# Mutating a minibinder against a Bacteroidota phage protein

The target is a phage protein from Bacteroidota, possibly a single domain of it: MKSNTKIKLEDAINNAEHYIEQMLLMDDKKLSKHLILFRIQMEMAYKQKNFEAYELLYEYEKQVFTAIIRKDKTLMSMKGKGD

The starting binder has 66 residues: SVKMYGKRFIKKIKRAAKKSKDKDLKKILKRLARKLEDVMDDVDDETAELMANLPVDASADLLDNL

Here is the predicted structure of the unmutated complex.
């Protein structure tokens, strides 16, 4: 119950918007690296039955994915054109 | 190899783009799939295996240095 992984998960959930806002400042290639790495580690953690790590990596992946979508939607809005 | 997990994820994103009725989201997902393919090409098999087997704490530090 007192694992560092659970502490990090609570921190990630409680501060999700802060972390997403920091990710908006990162370059697109770096965000893409984070997303694919967390997905790969999620799959490995699940296969190894390390469900605590899986839950943390899932939260990280969700935040990065959210940041990518939000960032691209903002860029499309700034162009003023797009169907 | 662990890169297969990345390839499966990219396929899922491409399928989501195909099914999306939101034109902007479809465009974003297609662009993302291309970026992820480029990242997978840049990461060699040894690096991918190292990343896949890192503890979660170390993985966060490693990504900051990529």
């Amino acid at each position: 119950m007192k694992s560092n992984t659970k502490i990090k998960l609570e921190d990630a959930i409680n501060n999700a918007e802060h972390y997403i806002e920091q990710m908006l400042l990162m370059d697109d290639k770096k965000l893409s690296k984070h997303l694919i790495l967390f997905r790969i580690q999620m799959e490995m953690a699940y296969k190894q039955k390390n469900f605590e790590a899986y839950e943390l990596l899932y939260e990280y992946e969700k935040q990065v994915f959210t940041a990518i979508i939000r960032k691209d939607k903002t860029l499309m809005s700034m162009k003023g054109k797009g169907d | 190899s662990v890169k297969m997990y990345g390839k499966r994820f990219i396929k899922k994103i491409k399928r989501a783009a195909k099914k999306s009725k939101d034109k902007d989201l479809k465009k974003i997902l297609k662009r993302l799939a291309r970026k992820l393919e480029d990242v997978m090409d840049d990461v060699d098999d040894e690096t991918a295996e190292l990343m896949a087997n890192l503890p979660v704490d170390a993985s966060a530090d490693l990504l900051d240095n990529l």

The site is mostly helical. Hydrophobic target residues, including L35, I36, L37, I40 and F65, lie among polar and charged ones such as D28, R39, Q41 and D72. The binder meets them with four helices.

All structures here, and all verdicts on whether binding improves, worsens or holds steady, are computed rather than measured. Each trial mutates the incumbent, the best design so far. Residues belong to the binder unless marked as the target's.

## Trial 1: V2->Y + V39->E + M51->W

Problem: What happens when helices 1 and 3 gain aromatic rings and helix 2 gains an acid?

Solution: Predicted affinity falls sharply. Originally V2 rests on target M44, V39 on target S32 and K33, and M51 on target L37. The variant cannot be placed reliably, so crowding by the larger side chains is only a possibility.

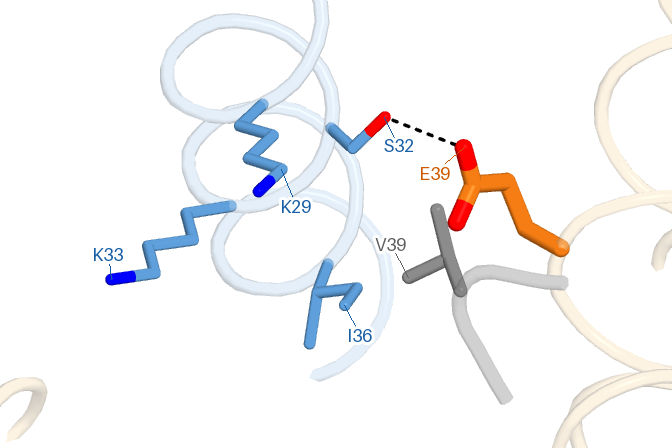
V39->E near target K29, S32, K33 and I36, with the old side chain gray, the new one orange and target residues blue. Each close-up shows one of several predicted models, with close polar atoms joined by dashes; only those that persist from model to model count as bonds in the text.

## Trial 2: V2->Y + Y5->A + L63->V

Problem: How does moving a tyrosine along helix 1 while shortening L63 in helix 4 affect binding?

Solution: The variant is expected to be a much weaker binder, and its position is uncertain. Alanine removes the Y5 ring that covers target I40, E43 and M44, a plausible cost. L63 originally meets target H34 and F38, but no mutation can be blamed alone.

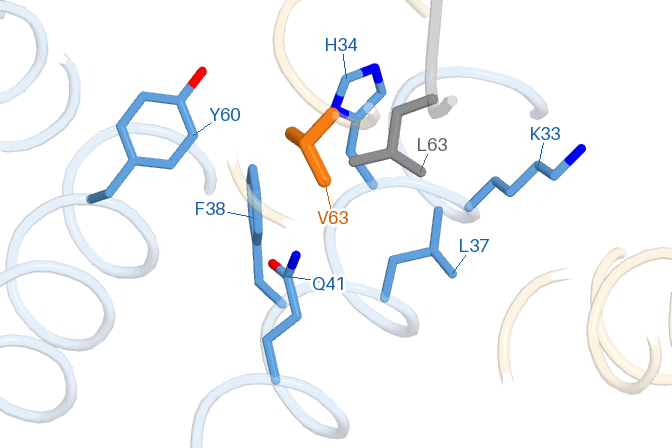
L63->V with target K33, H34, L37, F38, Q41 and Y60.

## Trial 3: G6->A + I28->V + L36->R

Problem: What follows from an added methyl in helix 1, plus valine and arginine in helix 2?

Solution: The set is predicted to be strongly deleterious. No dependable complex emerges. In the incumbent, I28 lies against target D72, K73 and M76, and L36 against target S32, L35 and I36. Arginine may bring an unpaired charge onto that second, largely nonpolar patch.

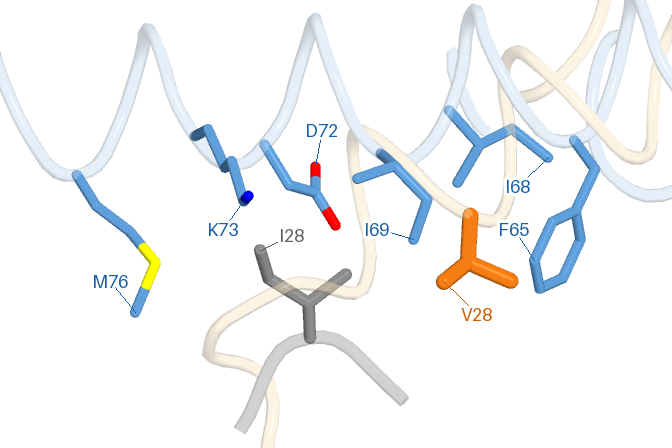
I28->V, overlaid on the earlier pose, with target F65, I68, I69, D72, K73 and M76.

## Trial 4: L36->T + L63->Y + L66->Q

Problem: What if leucines in helix 2, helix 4 and the tail become more polar?

Solution: Predicted affinity is far lower, with no trustworthy placement. L66 only grazes target K33, whereas L36 and L63 sit in the interface. Threonine, like arginine before it, may be a poor partner for target L35 and I36.

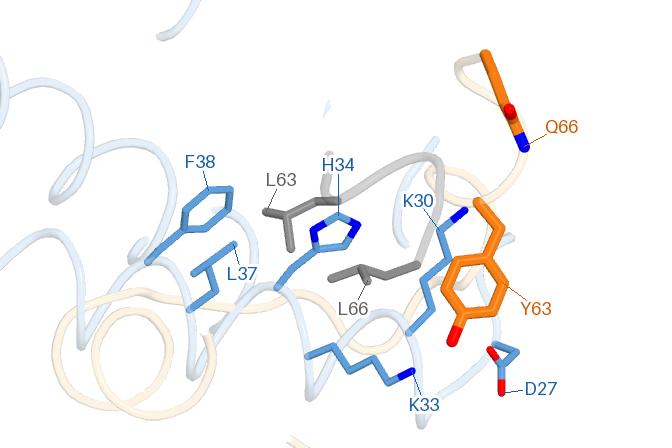
L63->Y + L66->Q, overlaid on the earlier pose, with target D27, K30, K33, H34, L37 and F38.

## Trial 5: K12->E + K35->N + N65->E

Problem: How does the binder fare with helices 1, 2 and 4 made more negative?

Solution: Predicted affinity rises, and this becomes the incumbent. K12 sits near the like-charged target R39; E12 turns that likely repulsion into a salt bridge, although target E43 is also close. E65 gains a bridge to target K30, while N35 gives up one to target D28. The gains apparently outweigh the losses.

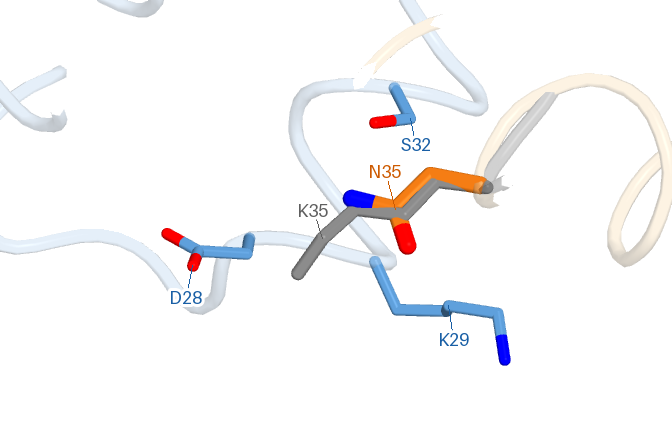
K35->N beside target D28, K29 and S32.

## Trial 6: M40->L + A48->L + M51->L + L63->V

Problem: What do three new leucines across helices 2 and 3 do alongside valine in helix 4?

Solution: The combination is predicted to be beneficial and is carried forward. L48 reaches target I40, where alanine has no stable contact. L40 keeps target I36 but loses target I40, and L51 preserves methionine's contacts. Position 63 moves from target Y60 to target H34 and L37. Better overall nonpolar fit is a reasonable inference.

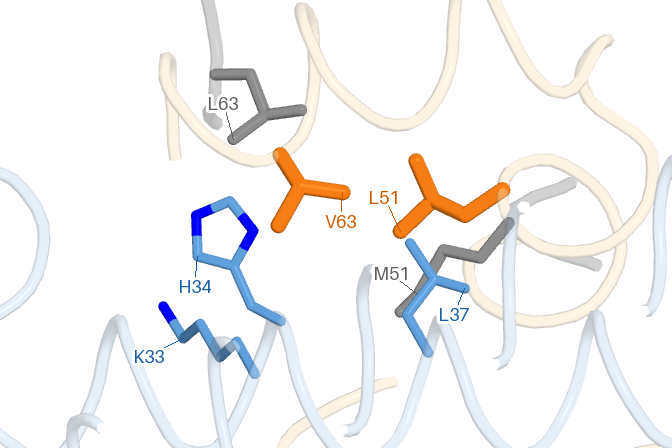
L63->V + M51->L with target K33, H34 and L37, the old binder overlaid on the new pose.

## Trial 7: F9->L + L54->M + S59->A

Problem: What comes of removing a ring from helix 1 and a hydroxyl from helix 4, with methionine in a loop?

Solution: This design is expected to be a stronger binder and takes over as incumbent. L9 retains target L35, I36 and R39 and adds target F65. A59 trades a hydrogen bond to target Q41 for packing against target L37, while M54 keeps its backbone bond to target Q41. The smaller side chains may let the surfaces settle together.

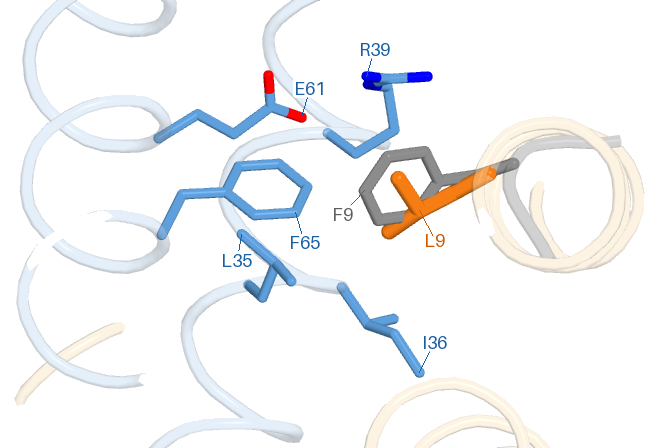
F9->L among target L35, I36, R39, E61 and F65.

## Trial 8: L40->I + D42->N + P55->K

Problem: What if helix 2 takes isoleucine and asparagine, and a loop proline becomes lysine?

Solution: The result is far inferior by the score and has no reliable bound arrangement. Asparagine cannot keep the D42 salt bridge to target K29. Different branching at position 40, against target I36, or a looser loop could also contribute.

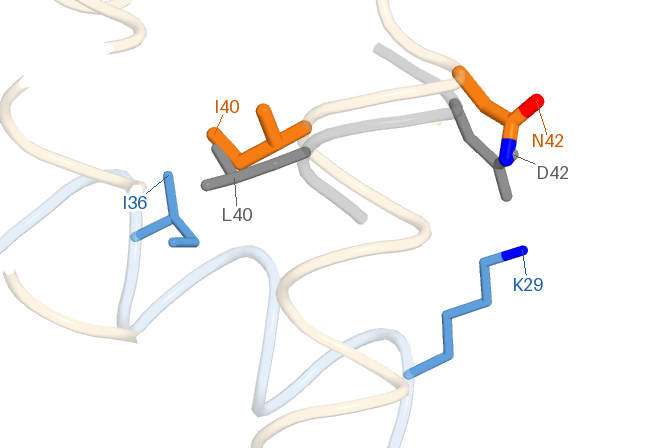
L40->I + D42->N beside target K29 and I36.

## Trial 9: Y5->P + I13->V + D24->E

Problem: How do proline and valine in helix 1 combine with a longer acid in helix 2?

Solution: Predicted affinity drops steeply. P5 touches target R39, I40 and E43 but loses tyrosine's reach to target M44. V13 and E24 keep their respective partners, target F65 and M76. Proline, which lacks the amide hydrogen used in helical bonding, is a plausible suspect.

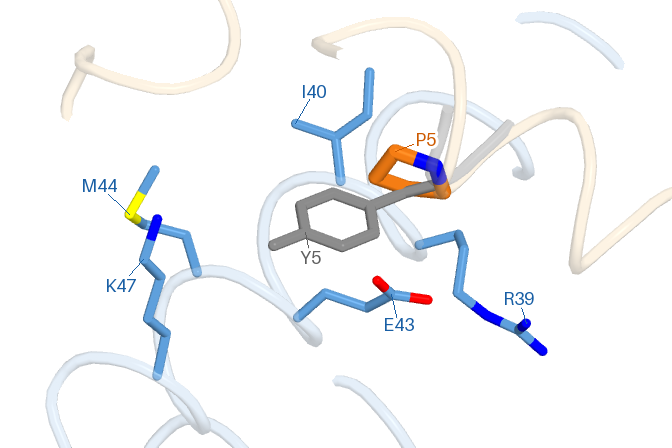
Y5->P with target R39, I40, E43, M44 and K47.

## Trial 10: L32->R + D64->R + L66->F

Problem: What is the effect of arginines in helices 2 and 4 and a terminal phenylalanine?

Solution: A much weaker binder is expected. R32 forms salt bridges with target D28 and D72 but abandons leucine's contacts with target L35 and F65. R64 leaves target H34 for target Y19, F38, Y60 and Q63, and the terminal backbone bond moves from target K33 to target K30. The new contacts seemingly cannot repay the lost hydrophobic packing.

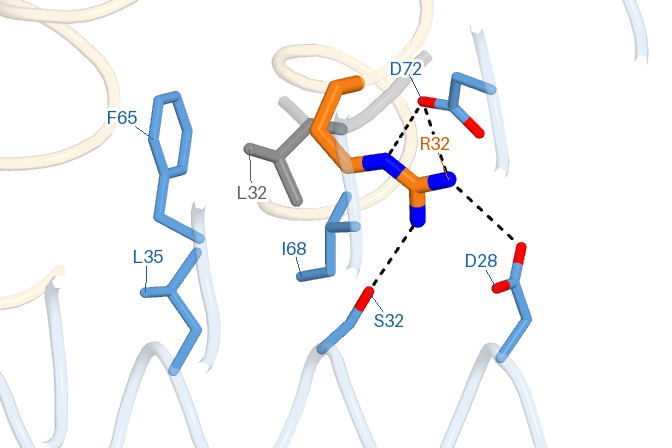
L32->R among target D28, S32, L35, F65, I68 and D72.

## Trial 11: L9->M + R15->K + V63->I + E65->N

Problem: What do three conservative swaps in helices 1 and 4 do when N65 is restored?

Solution: They are predicted to be neutral together, so the incumbent stays. M9 loses target F65 but holds target L35, I36 and R39; I63 stays on target K33 and L37. Positions 15 and 65 have no lasting contact in either design, suggesting that the earlier E65 bridge is dispensable.

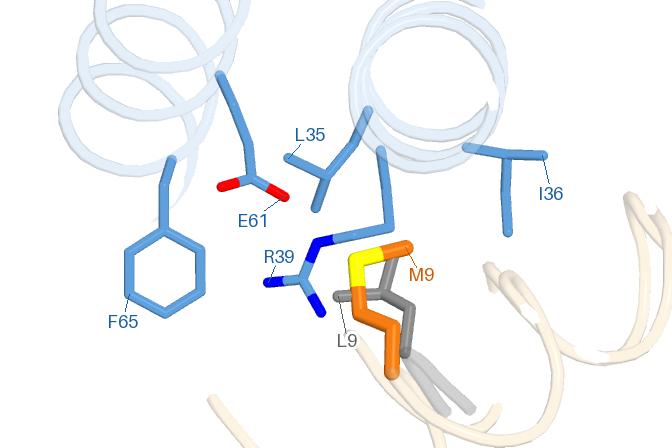
L9->M with target L35, I36, R39, E61 and F65.

## Trial 12: D24->M + D57->Q + D64->Y

Problem: What happens when three aspartates in helices 2 and 4 become larger and uncharged?

Solution: Predicted affinity is lower. Q57 still touches target K8, but without a salt bridge, and Y64 replaces a hydrogen bond to target H34 with packing on target M26 and H34. M24 adds target K73. The extra packing may be worth less than the polar pairings.

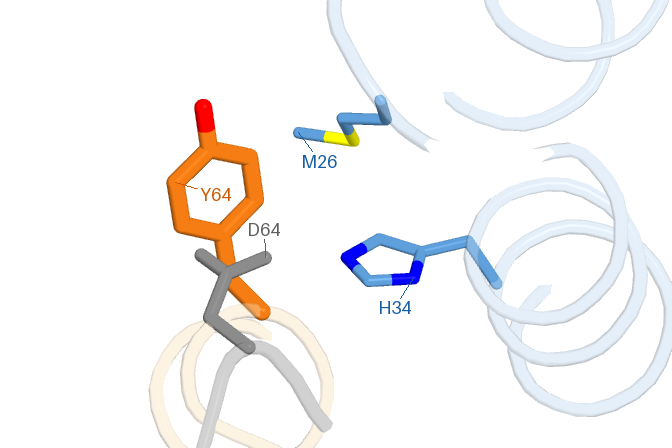
D64->Y with target M26 and H34, the old binder overlaid on the new pose.

## Trial 13: L25->R + V56->R + D57->P

Problem: How does binding respond to arginine in helix 2 and an arginine-proline pair in helix 4?

Solution: These mutations are predicted to be deleterious. R25 gains firmer contact with target I69, but R56 loses valine's hold on target L57 and Y60, and P57 forfeits the bridge to target K8. Helix 4 probably becomes a poorer anchor.

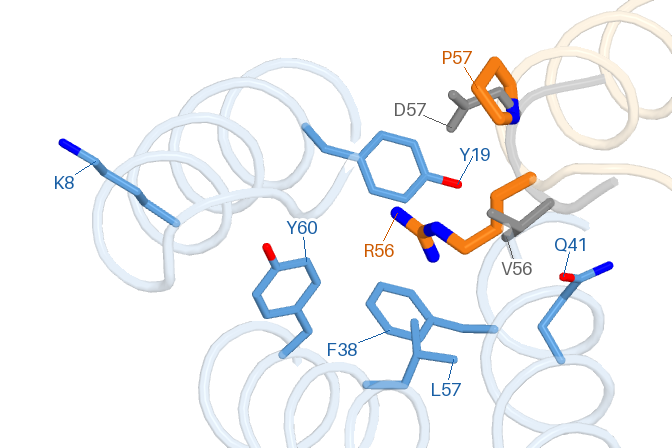
V56->R + D57->P with target K8, Y19, F38, Q41, L57 and Y60.

## Trial 14: Y5->A + L9->A + L51->W

Problem: What if helix 1 sheds bulk while helix 3 gains it?

Solution: Predicted affinity falls a long way. The binder shifts, with A5 losing target M44 and A9 losing target L35, I36 and F65. W51 picks up target K33 and L37, apparently too little to offset the hydrophobic surface that the alanines cannot reach.

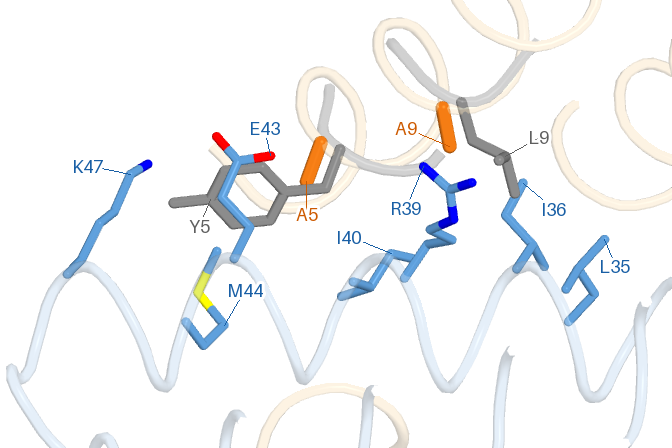
Y5->A + L9->A with target L35, I36, R39, I40, E43, M44 and K47.

## Trial 15: L9->F + L51->M + M54->L + V63->I

Problem: What results from restoring three starting residues and placing isoleucine in helix 4?

Solution: The variant is inferior by the score. F9 lacks contact with target F65, L54 loses the backbone bond to target Q41, and I63 moves to target Y60, although M51 regains target L37. Since trial 11 tolerates losing target F65, that loss alone is an unlikely explanation.

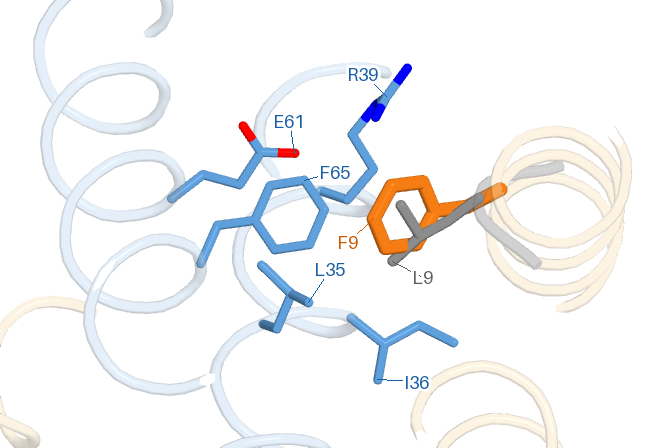
L9->F among target L35, I36, R39, E61 and F65.

## Trial 16: I28->R + L40->V + D64->Y + L66->I

Problem: How do arginine and valine in helix 2 fare with tyrosine and isoleucine near the C terminus?

Solution: This is expected to be a far weaker binder, and no convincing complex is found. Arginine may disrupt the fit of I28 against target I69, D72, K73 and M76, and valine may fall short of target I36. Neither idea is tested alone.

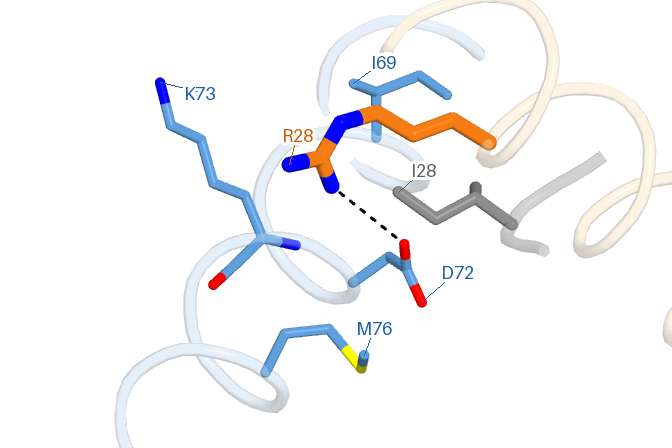
I28->R with target I69, D72, K73 and M76.

## Trial 17: D24->E + N35->A + D57->E

Problem: What if acids in helices 2 and 4 lengthen while N35 shrinks?

Solution: Predicted affinity is much lower. E24 still meets target M76, and position 35 remains marginal, but E57 loses the bridge to target K8. Side-chain length may matter there, though the contacts do not fully explain so large a fall.

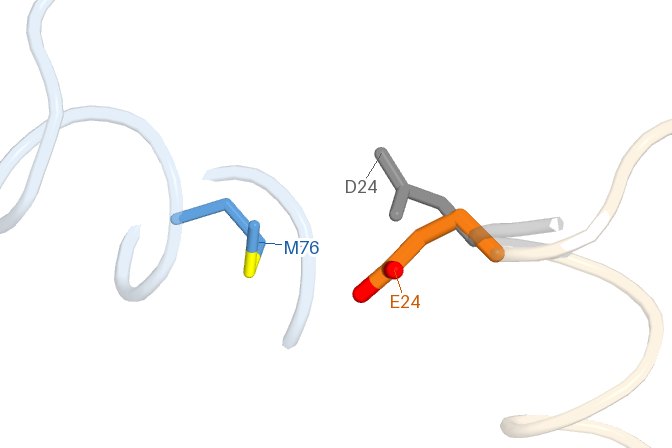
D24->E beside target M76.

## Trial 18: Y5->A + V39->Y + V56->Y

Problem: What follows when helix 1 loses a tyrosine and helices 2 and 4 each gain one?

Solution: The exchange is predicted to be highly deleterious. A5 loses target I40 and M44, and Y39 loses target S32. Y56 gains target L9 and L37 at the expense of target Q41 and L57. Every variant lacking Y5 fares badly, suggesting that its ring matters, though other mutations always accompany its loss.

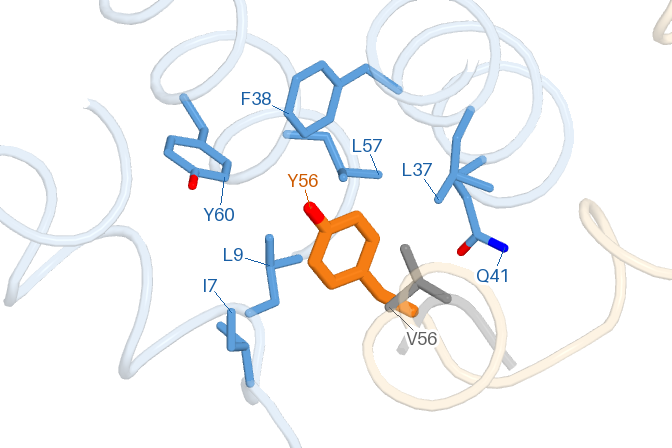
V56->Y with target I7, L9, L37, F38, Q41, L57 and Y60.

## The final design and what the target favors

The best design comes from trial 7 and also carries the mutations of trials 5 and 6. Its modelled interface is confident, and its predicted affinity is far higher than at the start.

Final sequence: SVKMYGKRLIKEIKRAAKKSKDKDLKKILKRLARNLEDVLDDVDDETLELLANMPVDAAADLVDEL

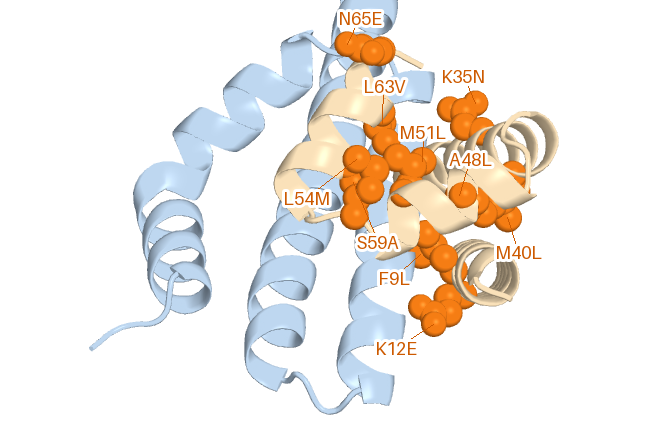
The final complex, with the target pale blue, the binder pale orange and side chains that differ from the start as orange spheres.

The predictions favor a broad hydrophobic face made mostly of moderately sized aliphatic side chains. L9, L32, L36, V39 and L40 together cover target L35, I36, F65 and I68, and I28 extends the face toward target M76. Y5 supplies a ring over target I40 and M44. In helix 4, compact V56, A59 and V63 suit the surface around target L37 and F38.

Around this face, the favored charges complement the target's: R8 with target E43, E12 with target R39, R31 with target D28 and D72, D42 with target K29, and the short acid D57 with target K8. The backbone at positions 51 and 54 hydrogen-bonds to target Q41.

Because mutations come in groups, individual lessons remain inferences. The predictions argue against removing the ring at position 5, putting arginine at 28, 32, 36 or 56, or replacing D57, even with glutamate. They also caution against gaining new contacts at the cost of existing hydrophobic packing.